# A nanobody against a putative lactoylglutathione lyase

The target is a putative lactoylglutathione lyase from Pseudomonadota.

Target sequence: MISYITVGSNDLAASATFFDALFCAINGTRAFSLDNMIAYSFGPEKPKIIVTTPYDGETAFHGNGTMVALAAKDQDQVDAVHALAIELGATDEGAPGNRGKHFYGGYFRDPDGNKFNISLTV

Starting nanobody, numbered sequentially along its chain: QLQLVESGGGLVQAGGSLRLSCTASGSTRVMGWFRQGPGKEREFVAYIVRRDGRTYYADSVKGRFTISRDNAKNTLYLQMNSLKSEDTAVYYCAAVYKEDKRYYFVWGKGTRVTVSS

Folding the sequences together gives this model.
């Protein structure tokens, strides 16, 4: 069971602007924040997402082949969250759409290049 | 920098309606409403994006509240129908805007809504 994941930030204030707004659309709230990190909760027994500056103080990088998949309740939420992400400065990595018979999702990168999708298994 | 001015709050009986307005001093990419009830944390109500007018609502208000905007006037609206006592809160306008390649998240001062039973 995943307890939490981290994504790196090179500007925590900018990341807070992005993720505070984005995660509210999927029931995300700040669980806590420190000088170097913000933790988001999505409800009881769900993994947290922690946005953090790197421990070693160096530039944060996204990993090739790494992605965080965010679960949506329905296709409307997929569309709304993807559109919101783009308006908040995300890079569009694939507009919402079917990716086979049983998957509807959209893809984006946050301002630091971390890859996400927002998706529904249909 | 960018300023948000809310209006339209007041006292209303349960089952009634109110329309809130929020005027921004400049263009925004996303605008939304949040609220904070007595002794509670601020919670999301609704947002609308500029690009395509797409809206999204918290489950607690879906079907009763309608968010809209007038881009020419930089004004955000919240039509609140079928009000319940649990809708009593200070309602805050919020916006995200871009300036000099940087994004900013700003809040209005809030407008009080009281729903009497």
């Amino acid at each position: 069971m995943i307890s939490y994941i981290t994504v790196g930030s090179n500007d925590l204030a900018a990341s807070a602007t992005f993720f505070d707004a984005l995660f509210c659309a999927i029931n995300g709230t700040r669980a806590f924040s420190l000088d170097n990190m913000i933790a988001y909760s999505f409800g009881p027994e769900k993994p947290k997402i922690i946005v953090t500056t790197p421990y070693d103080g160096e530039t944060a990088f996204h990993g090739n082949g790494t992605m965080v998949a965010l679960a949506a309740k329905d296709q409307d939420q997929v569309d709304a969250v993807h559109a919101l992400a783009i308006e908040l400065g995300a890079t569009d990595e694939g507009a919402p759409g079917n990716r086979g018979k049983h998957f509807y999702g959209g893809y984006f990168r946050d301002p630091d290049g971390n890859k996400f999708n927002i998706s529904l298994t249909v | 920098q960018l300023q948000l001015v809310e209006s339209g709050g007041g006292l209303v009986q349960a089952g009634g309606s109110l329309r809130l307005s929020c005027t921004a001093s400049g263009s925004t990419r996303v605008m939304g409403w949040f609220r904070q009830g007595p002794g509670k944390e601020r919670e999301f109500v609704a947002y609308i994006v500029r690009r395509d007018g797409r809206t999204y609502y918290a489950d607690s208000v879906k079907g009763r509240f309608t968010i809209s905007r007038d881009n020419a006037k930089n004004t955000l609206y919240l039509q609140m129908n079928s009000l319940k006592s649990e809708d009593t809160a200070v309602y805050y306008c919020a916006a995200v805007y871009k300036e000099d390649k940087r994004y900013y998240f700003v809040w209005g001062k809030g407008t009080r809504v009281t729903v009497s039973s």

Every structure here is computed, and every outcome comes from comparing predicted interfaces rather than from measurement.

## The long binding loop and the framework beside it

Q: Does binding to the target get worse or better with Y103→F in the binder?

A: Better, by the prediction, and this candidate becomes the incumbent. Position 103 lies in the nanobody's long third loop, where either ring rests against target L88 and G89. Removing the hydroxyl may suit that nonpolar patch, but the contacts offer no clear explanation: the ring keeps its partners, while binder F105 loses touch with target T17.

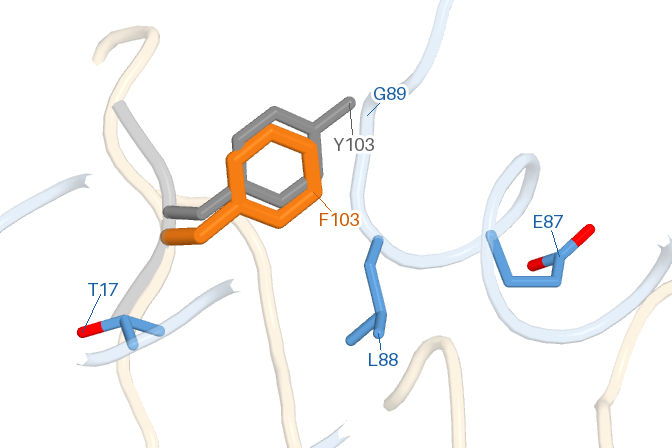
Y103→F beside target T17, E87, L88 and G89, with the old side chain gray, the new one orange and the target's residues blue. In every panel, a dashed line is a polar contact in that particular model; the text follows the consensus of the predictions, so the two can differ.

Q: What effect does V49→I have on how well the binder recognises the target?

A: Predicted recognition improves, so the incumbent now carries both F103 and I49. Valine lies against L84 and E87 on a target helix, whereas isoleucine, one carbon larger, meets A83 and E87. Binder R54 shifts from target D79 and A80 to A83, and binder R29 picks up a salt bridge to E87 that the starting design also shows. The extra carbon may help the binder settle along this helix.

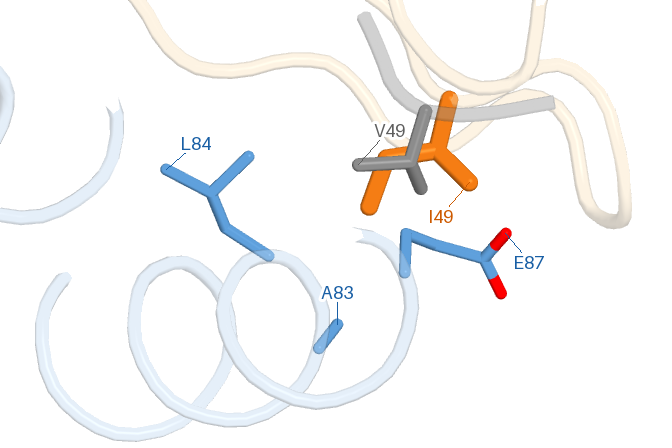
V49→I with target A83, L84 and E87.

Q: Would ordering F105→A give us a better binder than we have now?

A: No, an equivalent one is expected, and the incumbent stays. Its phenylalanine now lies on target D20 and A21, while alanine only grazes target T17. Binder Y56 also gains contact with target A25. The ring at 105 seems dispensable, even though it touches the target.

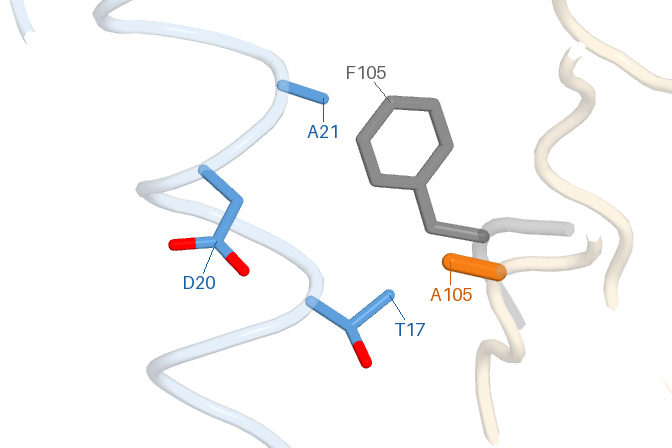
F105→A with target T17, D20 and A21.

Q: Is binding likely to be stronger or weaker with K101→G?

A: Most likely neither, according to the prediction, so K101 remains. Neither lysine nor glycine holds a lasting contact with the target here. A residue can sit in a binding loop without being part of the interface.

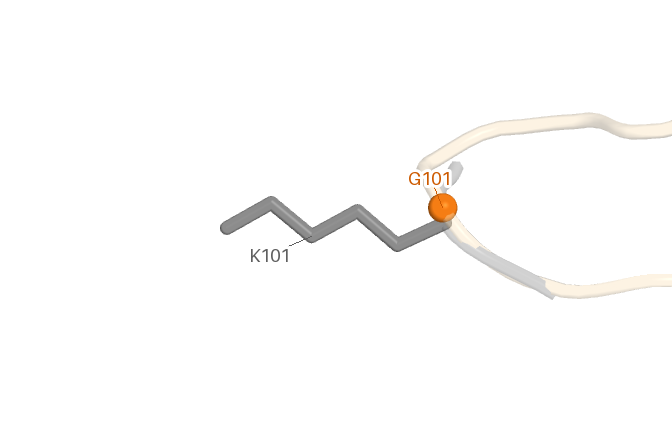
K101→G, with no target residue near enough to draw.

## The face against the target's helices and its rim

Q: How does recognition of the target respond to R54→W?

A: It suffers badly in the prediction, and we keep R54. Arginine leans on target A83, whereas tryptophan lies on target D79 and A80, and binder I49 gains contact with target L84. Added contact does not guarantee a better fit. A large, rigid ring may be hard to accommodate beside the acidic D79.

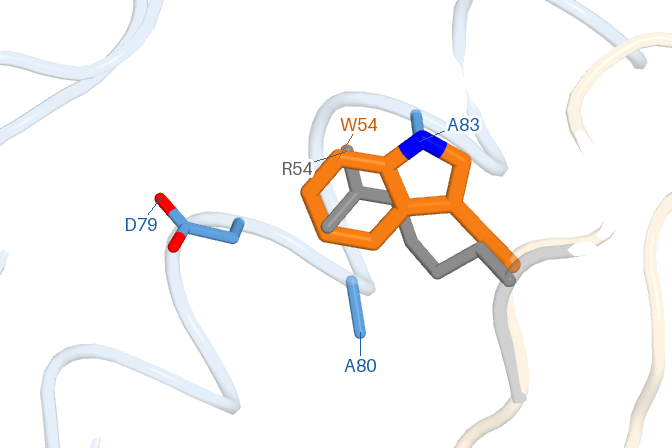
R54→W with target D79, A80 and A83.

Q: If we ordered Y47→R, would we have a better binder?

A: No, a far worse one is predicted, and Y47 stays. This framework tyrosine makes a hydrogen bond to the backbone of target A80 and presses against A80 and L84. With arginine, the binder has no reliable placement on the target, so there are no new contacts to interpret. A flexible, charged side chain is plausibly a poor replacement for a ring covering nonpolar surface.

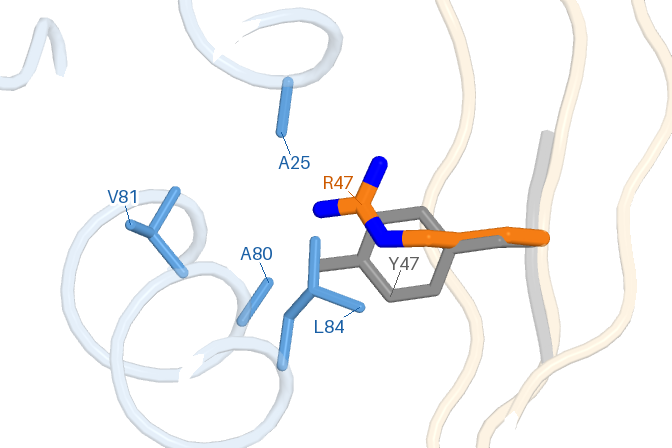
Y47→R laid onto the incumbent's pose, with target A25, A80, V81 and L84.

Q: Does binding to the target grow weaker or stronger with D100→N?

A: Most likely neither, as computed, and the incumbent is unchanged. Neither the acid nor its neutral amide engages the target steadily, which may be why the charge matters little. Binder Y56 gains contact with target A25, to no evident benefit.

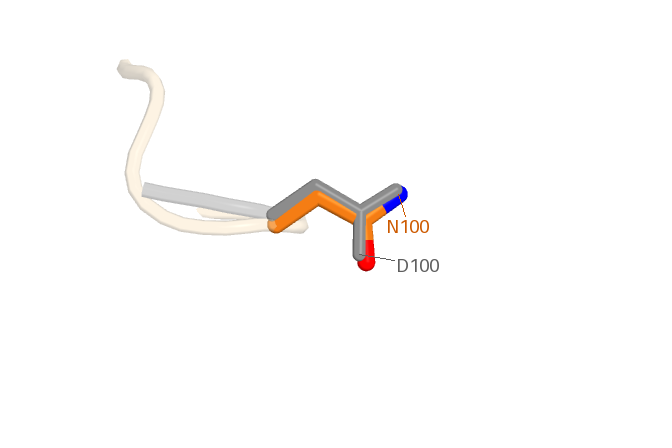
D100→N, with no target residue close enough to be shown.

Q: What happens to recognition when we make R102→M?

A: It is predicted to suffer, so R102 is retained. Arginine forms a salt bridge with D11 in a target loop, which methionine hardly reaches, and binder Y47 also stops packing against target A80. Methionine is long and flexible but uncharged, suggesting that the positive charge is what counts here.

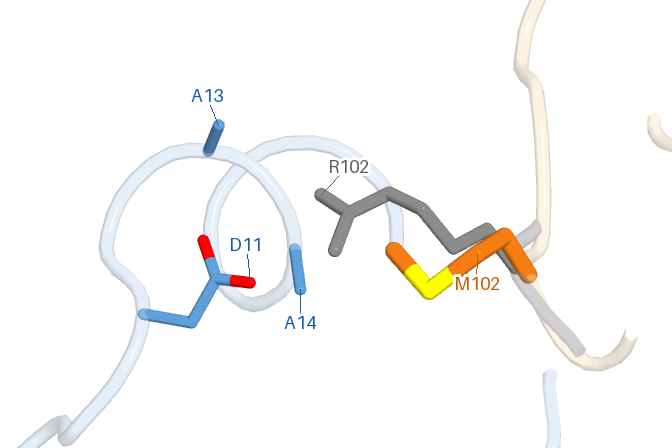
R102→M with target D11, A13 and A14.

## Around the target helix from Q77 to E87

Q: Would R51→Y be a better binder to order than the incumbent?

A: No, it is expected to be much worse, and we set it aside. Arginine both lies against target E87 and forms a salt bridge with it, while tyrosine only brushes that glutamate. Losing the charge pair is the likely cost, perhaps compounded by a stiff ring that cannot bend toward the acid.

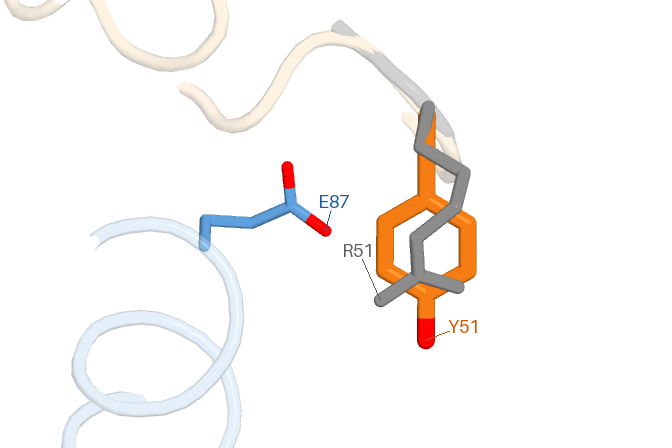
R51→Y with target E87.

Q: Which way does binding move with Y56→L?

A: Most likely neither way in the prediction, so Y56 stays. Tyrosine makes a hydrogen bond to target Q77 and rests on Q77 and A80. Leucine instead meets the nonpolar target residues A80, V81 and L84.

The neighbours adjust as well. Binder Y47 transfers its packing and hydrogen bond from target A80 to A21, binder F44 reaches target A25, and binder R54 leaves target A83. The new hydrophobic contact may roughly repay what is lost.

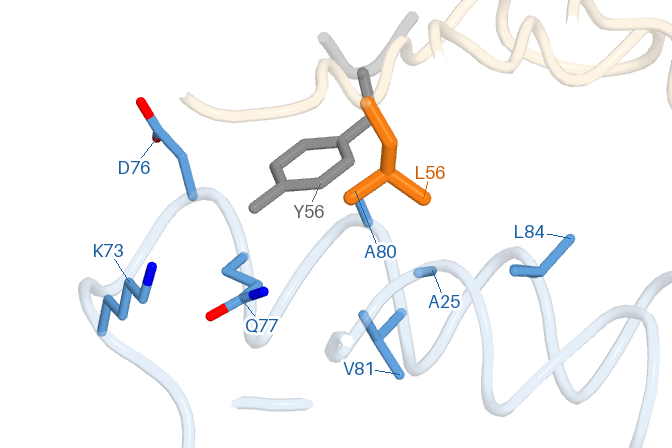
Y56→L with target residues including Q77, A80, V81 and L84.

Q: How does R51→K affect the binder's recognition of its target?

A: Modelled recognition looks essentially the same, and R51 remains. Lysine gives up arginine's packing against target E87 but preserves the salt bridge. Set beside the tyrosine candidate, this suggests that position 51 needs a positive charge on a flexible side chain, which either basic residue supplies.

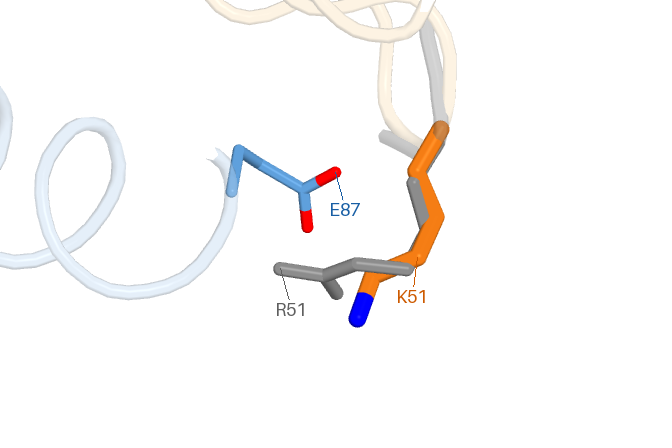
R51→K with target E87.

Q: Would we get a better binder by ordering R29→Y?

A: No, the prediction is for a far worse one, so R29 stays. Arginine holds target E87 through a salt bridge to its side chain and a hydrogen bond to its backbone, whereas tyrosine merely rests against it.

Elsewhere, binder D59 comes close to the similarly charged target D74, and binder F103 loses target G89 while gaining a backbone hydrogen bond to target T17. Both the lost polar grip and these wider shifts may contribute.

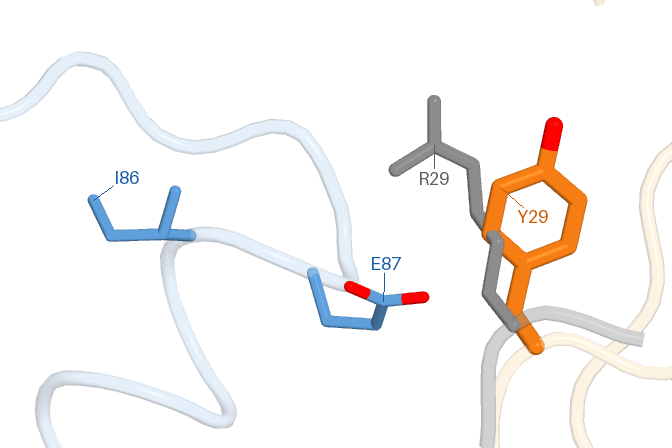
R29→Y with target I86 and E87.

Q: Does binding get better or worse with Y104→F?

A: Most likely neither, as modelled, and we keep Y104. Both rings only skim target T17, so the hydroxyl appears to have little to do at the interface.

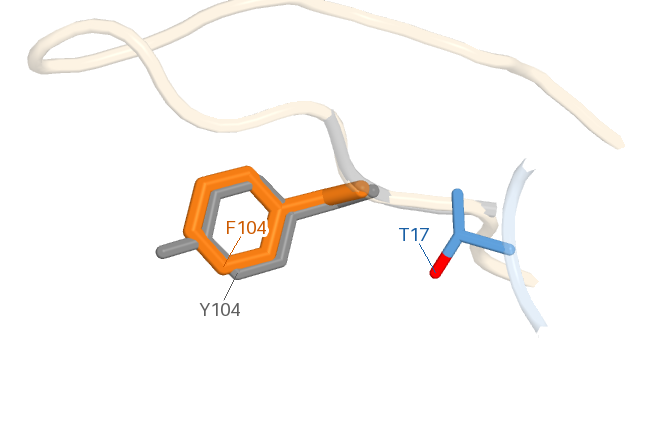
Y104→F with target T17.

Q: What does R29→D do to recognition of the target?

A: Predicted recognition suffers, and the incumbent stands. The salt bridge and backbone hydrogen bond to target E87 disappear, leaving one negative charge near another. Repulsion cannot be the whole story at this position, because neutral tyrosine fares worse still. What both candidates lack is arginine's hold on E87, which is probably the shared cause.

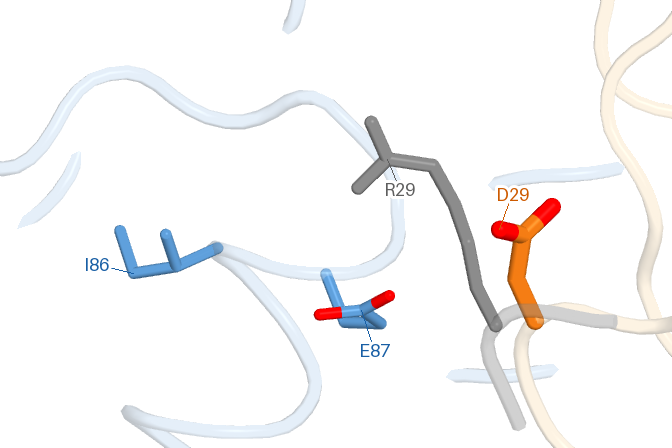
R29→D with target I86 and E87.

Q: Would an order for R54→T bring us a better binder?

A: No, an equivalent one is predicted, and R54 is kept. Threonine touches target A80 where arginine touches A83, while binder Y47 gains target A25 and binder I49 gains target L84. Since a small neutral residue serves as well as arginine, tryptophan's trouble here probably comes from its bulk or shape more than from the missing charge.

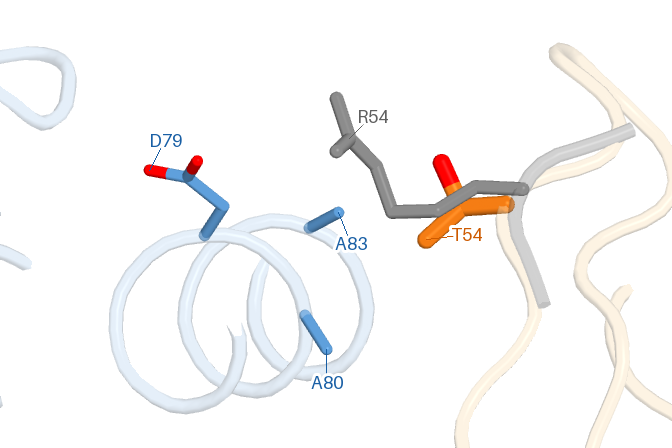
R54→T with target D79, A80 and A83.

## The surface around target L84 and L88

Q: Does binding get worse or better once we introduce V30→Y?

A: Much worse, by the prediction, so V30 remains. Valine sits against target L84 and E87, but the tyrosine candidate has no trustworthy bound arrangement. We can only infer that a space suited to a compact side chain cannot take a large ring.

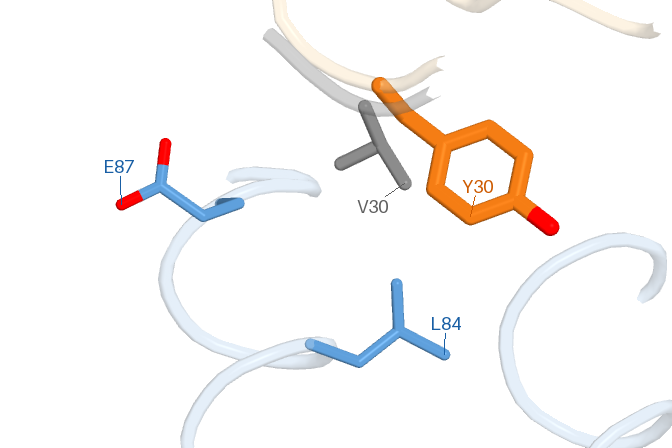
V30→Y laid onto the incumbent's pose, with target L84 and E87.

Q: How well does the binder recognise the target after F103→K?

A: Computed recognition suffers greatly, and F103 stays. Phenylalanine covers target L88 and G89, whereas lysine keeps L88, loses G89 and makes a backbone hydrogen bond to target T17. Binder R29 adds packing against target E87, and binder F44 gains contact with target A25 and a backbone hydrogen bond to target N27. These additions do not rescue the candidate, probably because the patch suits a flat, uncharged ring better than a charged chain.

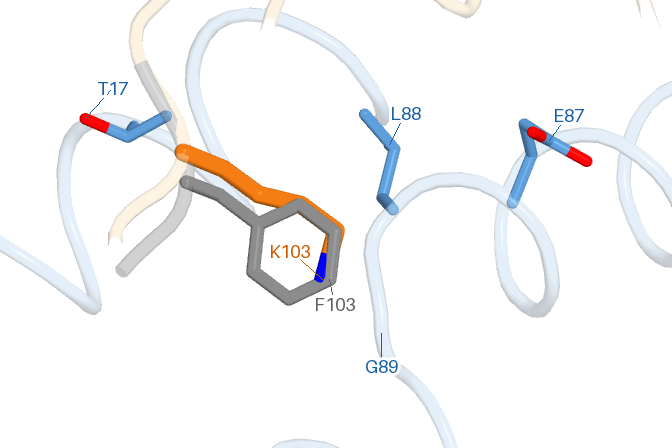
F103→K with target T17, E87, L88 and G89.

Q: Would ordering V96→L improve on the binder we have?

A: No, a worse binder is expected, and we retain V96. Valine touches target L88, and the longer leucine reaches target E87 as well. It may crowd the glutamate that binder R29 and R51 engage, although no lost contact confirms this. An extra carbon helps at position 49 and hurts here, so even conservative substitutions depend on their surroundings.

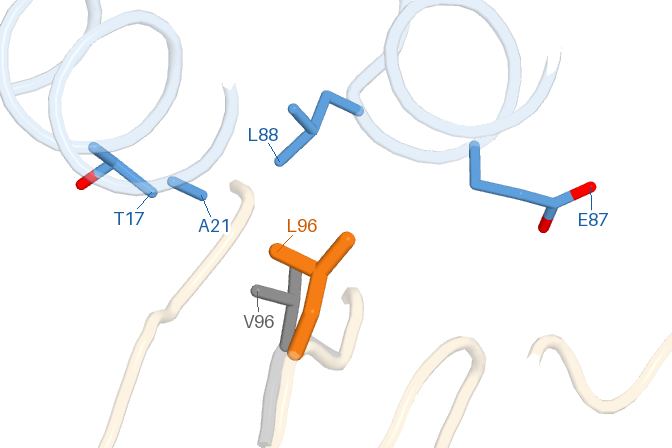
V96→L with target T17, A21, E87 and L88.

Q: Does binding strengthen or weaken with F103→Y?

A: Most likely neither, in the prediction, so the incumbent keeps F103. This substitution restores the original tyrosine, now alongside I49, and both rings lie on target L88 and G89. The contacts do not explain why removing the hydroxyl helps earlier while restoring it now makes little difference. Phenylalanine's advantage may depend on the rest of the binder, or may reflect uncertainty in the predictions.

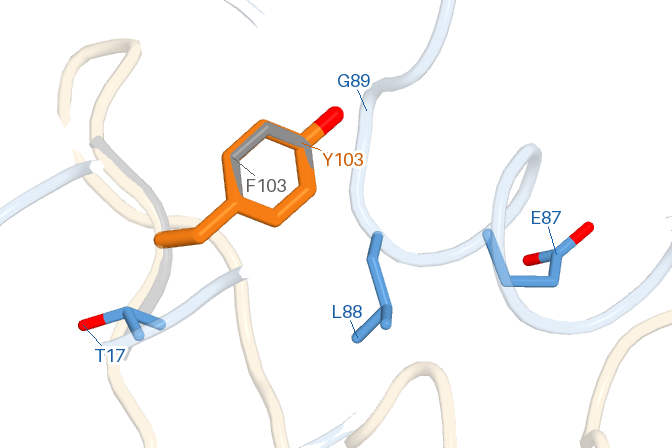
F103→Y with target T17, E87, L88 and G89.

## The whole interface

The best design overall is Y103→F + V49→I, and its predicted interface is both confidently placed and far better than that of the starting nanobody.

Final sequence: QLQLVESGGGLVQAGGSLRLSCTASGSTRVMGWFRQGPGKEREFVAYIIRRDGRTYYADSVKGRFTISRDNAKNTLYLQMNSLKSEDTAVYYCAAVYKEDKRFYFVWGKGTRVTVSS

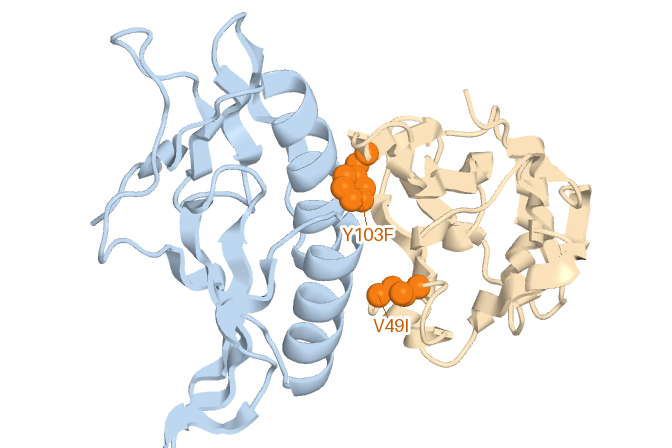
The whole final complex, with the target pale blue, the binder pale orange and the side chains from Y103→F + V49→I as orange spheres.

What, then, does this target want from a binder? The predictions favor long, positively charged side chains around target E87: arginine at binder position 29, and arginine or lysine at 51. They also favor arginine at 102, facing target D11. Binder D59 and K62 pair with target K73 and D76 respectively, but no candidate tests their worth.

Along the target's surface from A80 to G89, the predictions favor closely fitted, largely nonpolar side chains. In the binder, that means tyrosine at 47, isoleucine at 49, compact valines at 30 and 96, and an aromatic ring at 103. There is more freedom at binder positions 100, 101, 104 and 105, while 54 accepts threonine and 56 accepts leucine.

The predictions argue against removing the binder's positive charge at 29, 51 or 102, replacing its rings at 47 or 103 with basic residues, and adding bulk at 30, 54 or 96.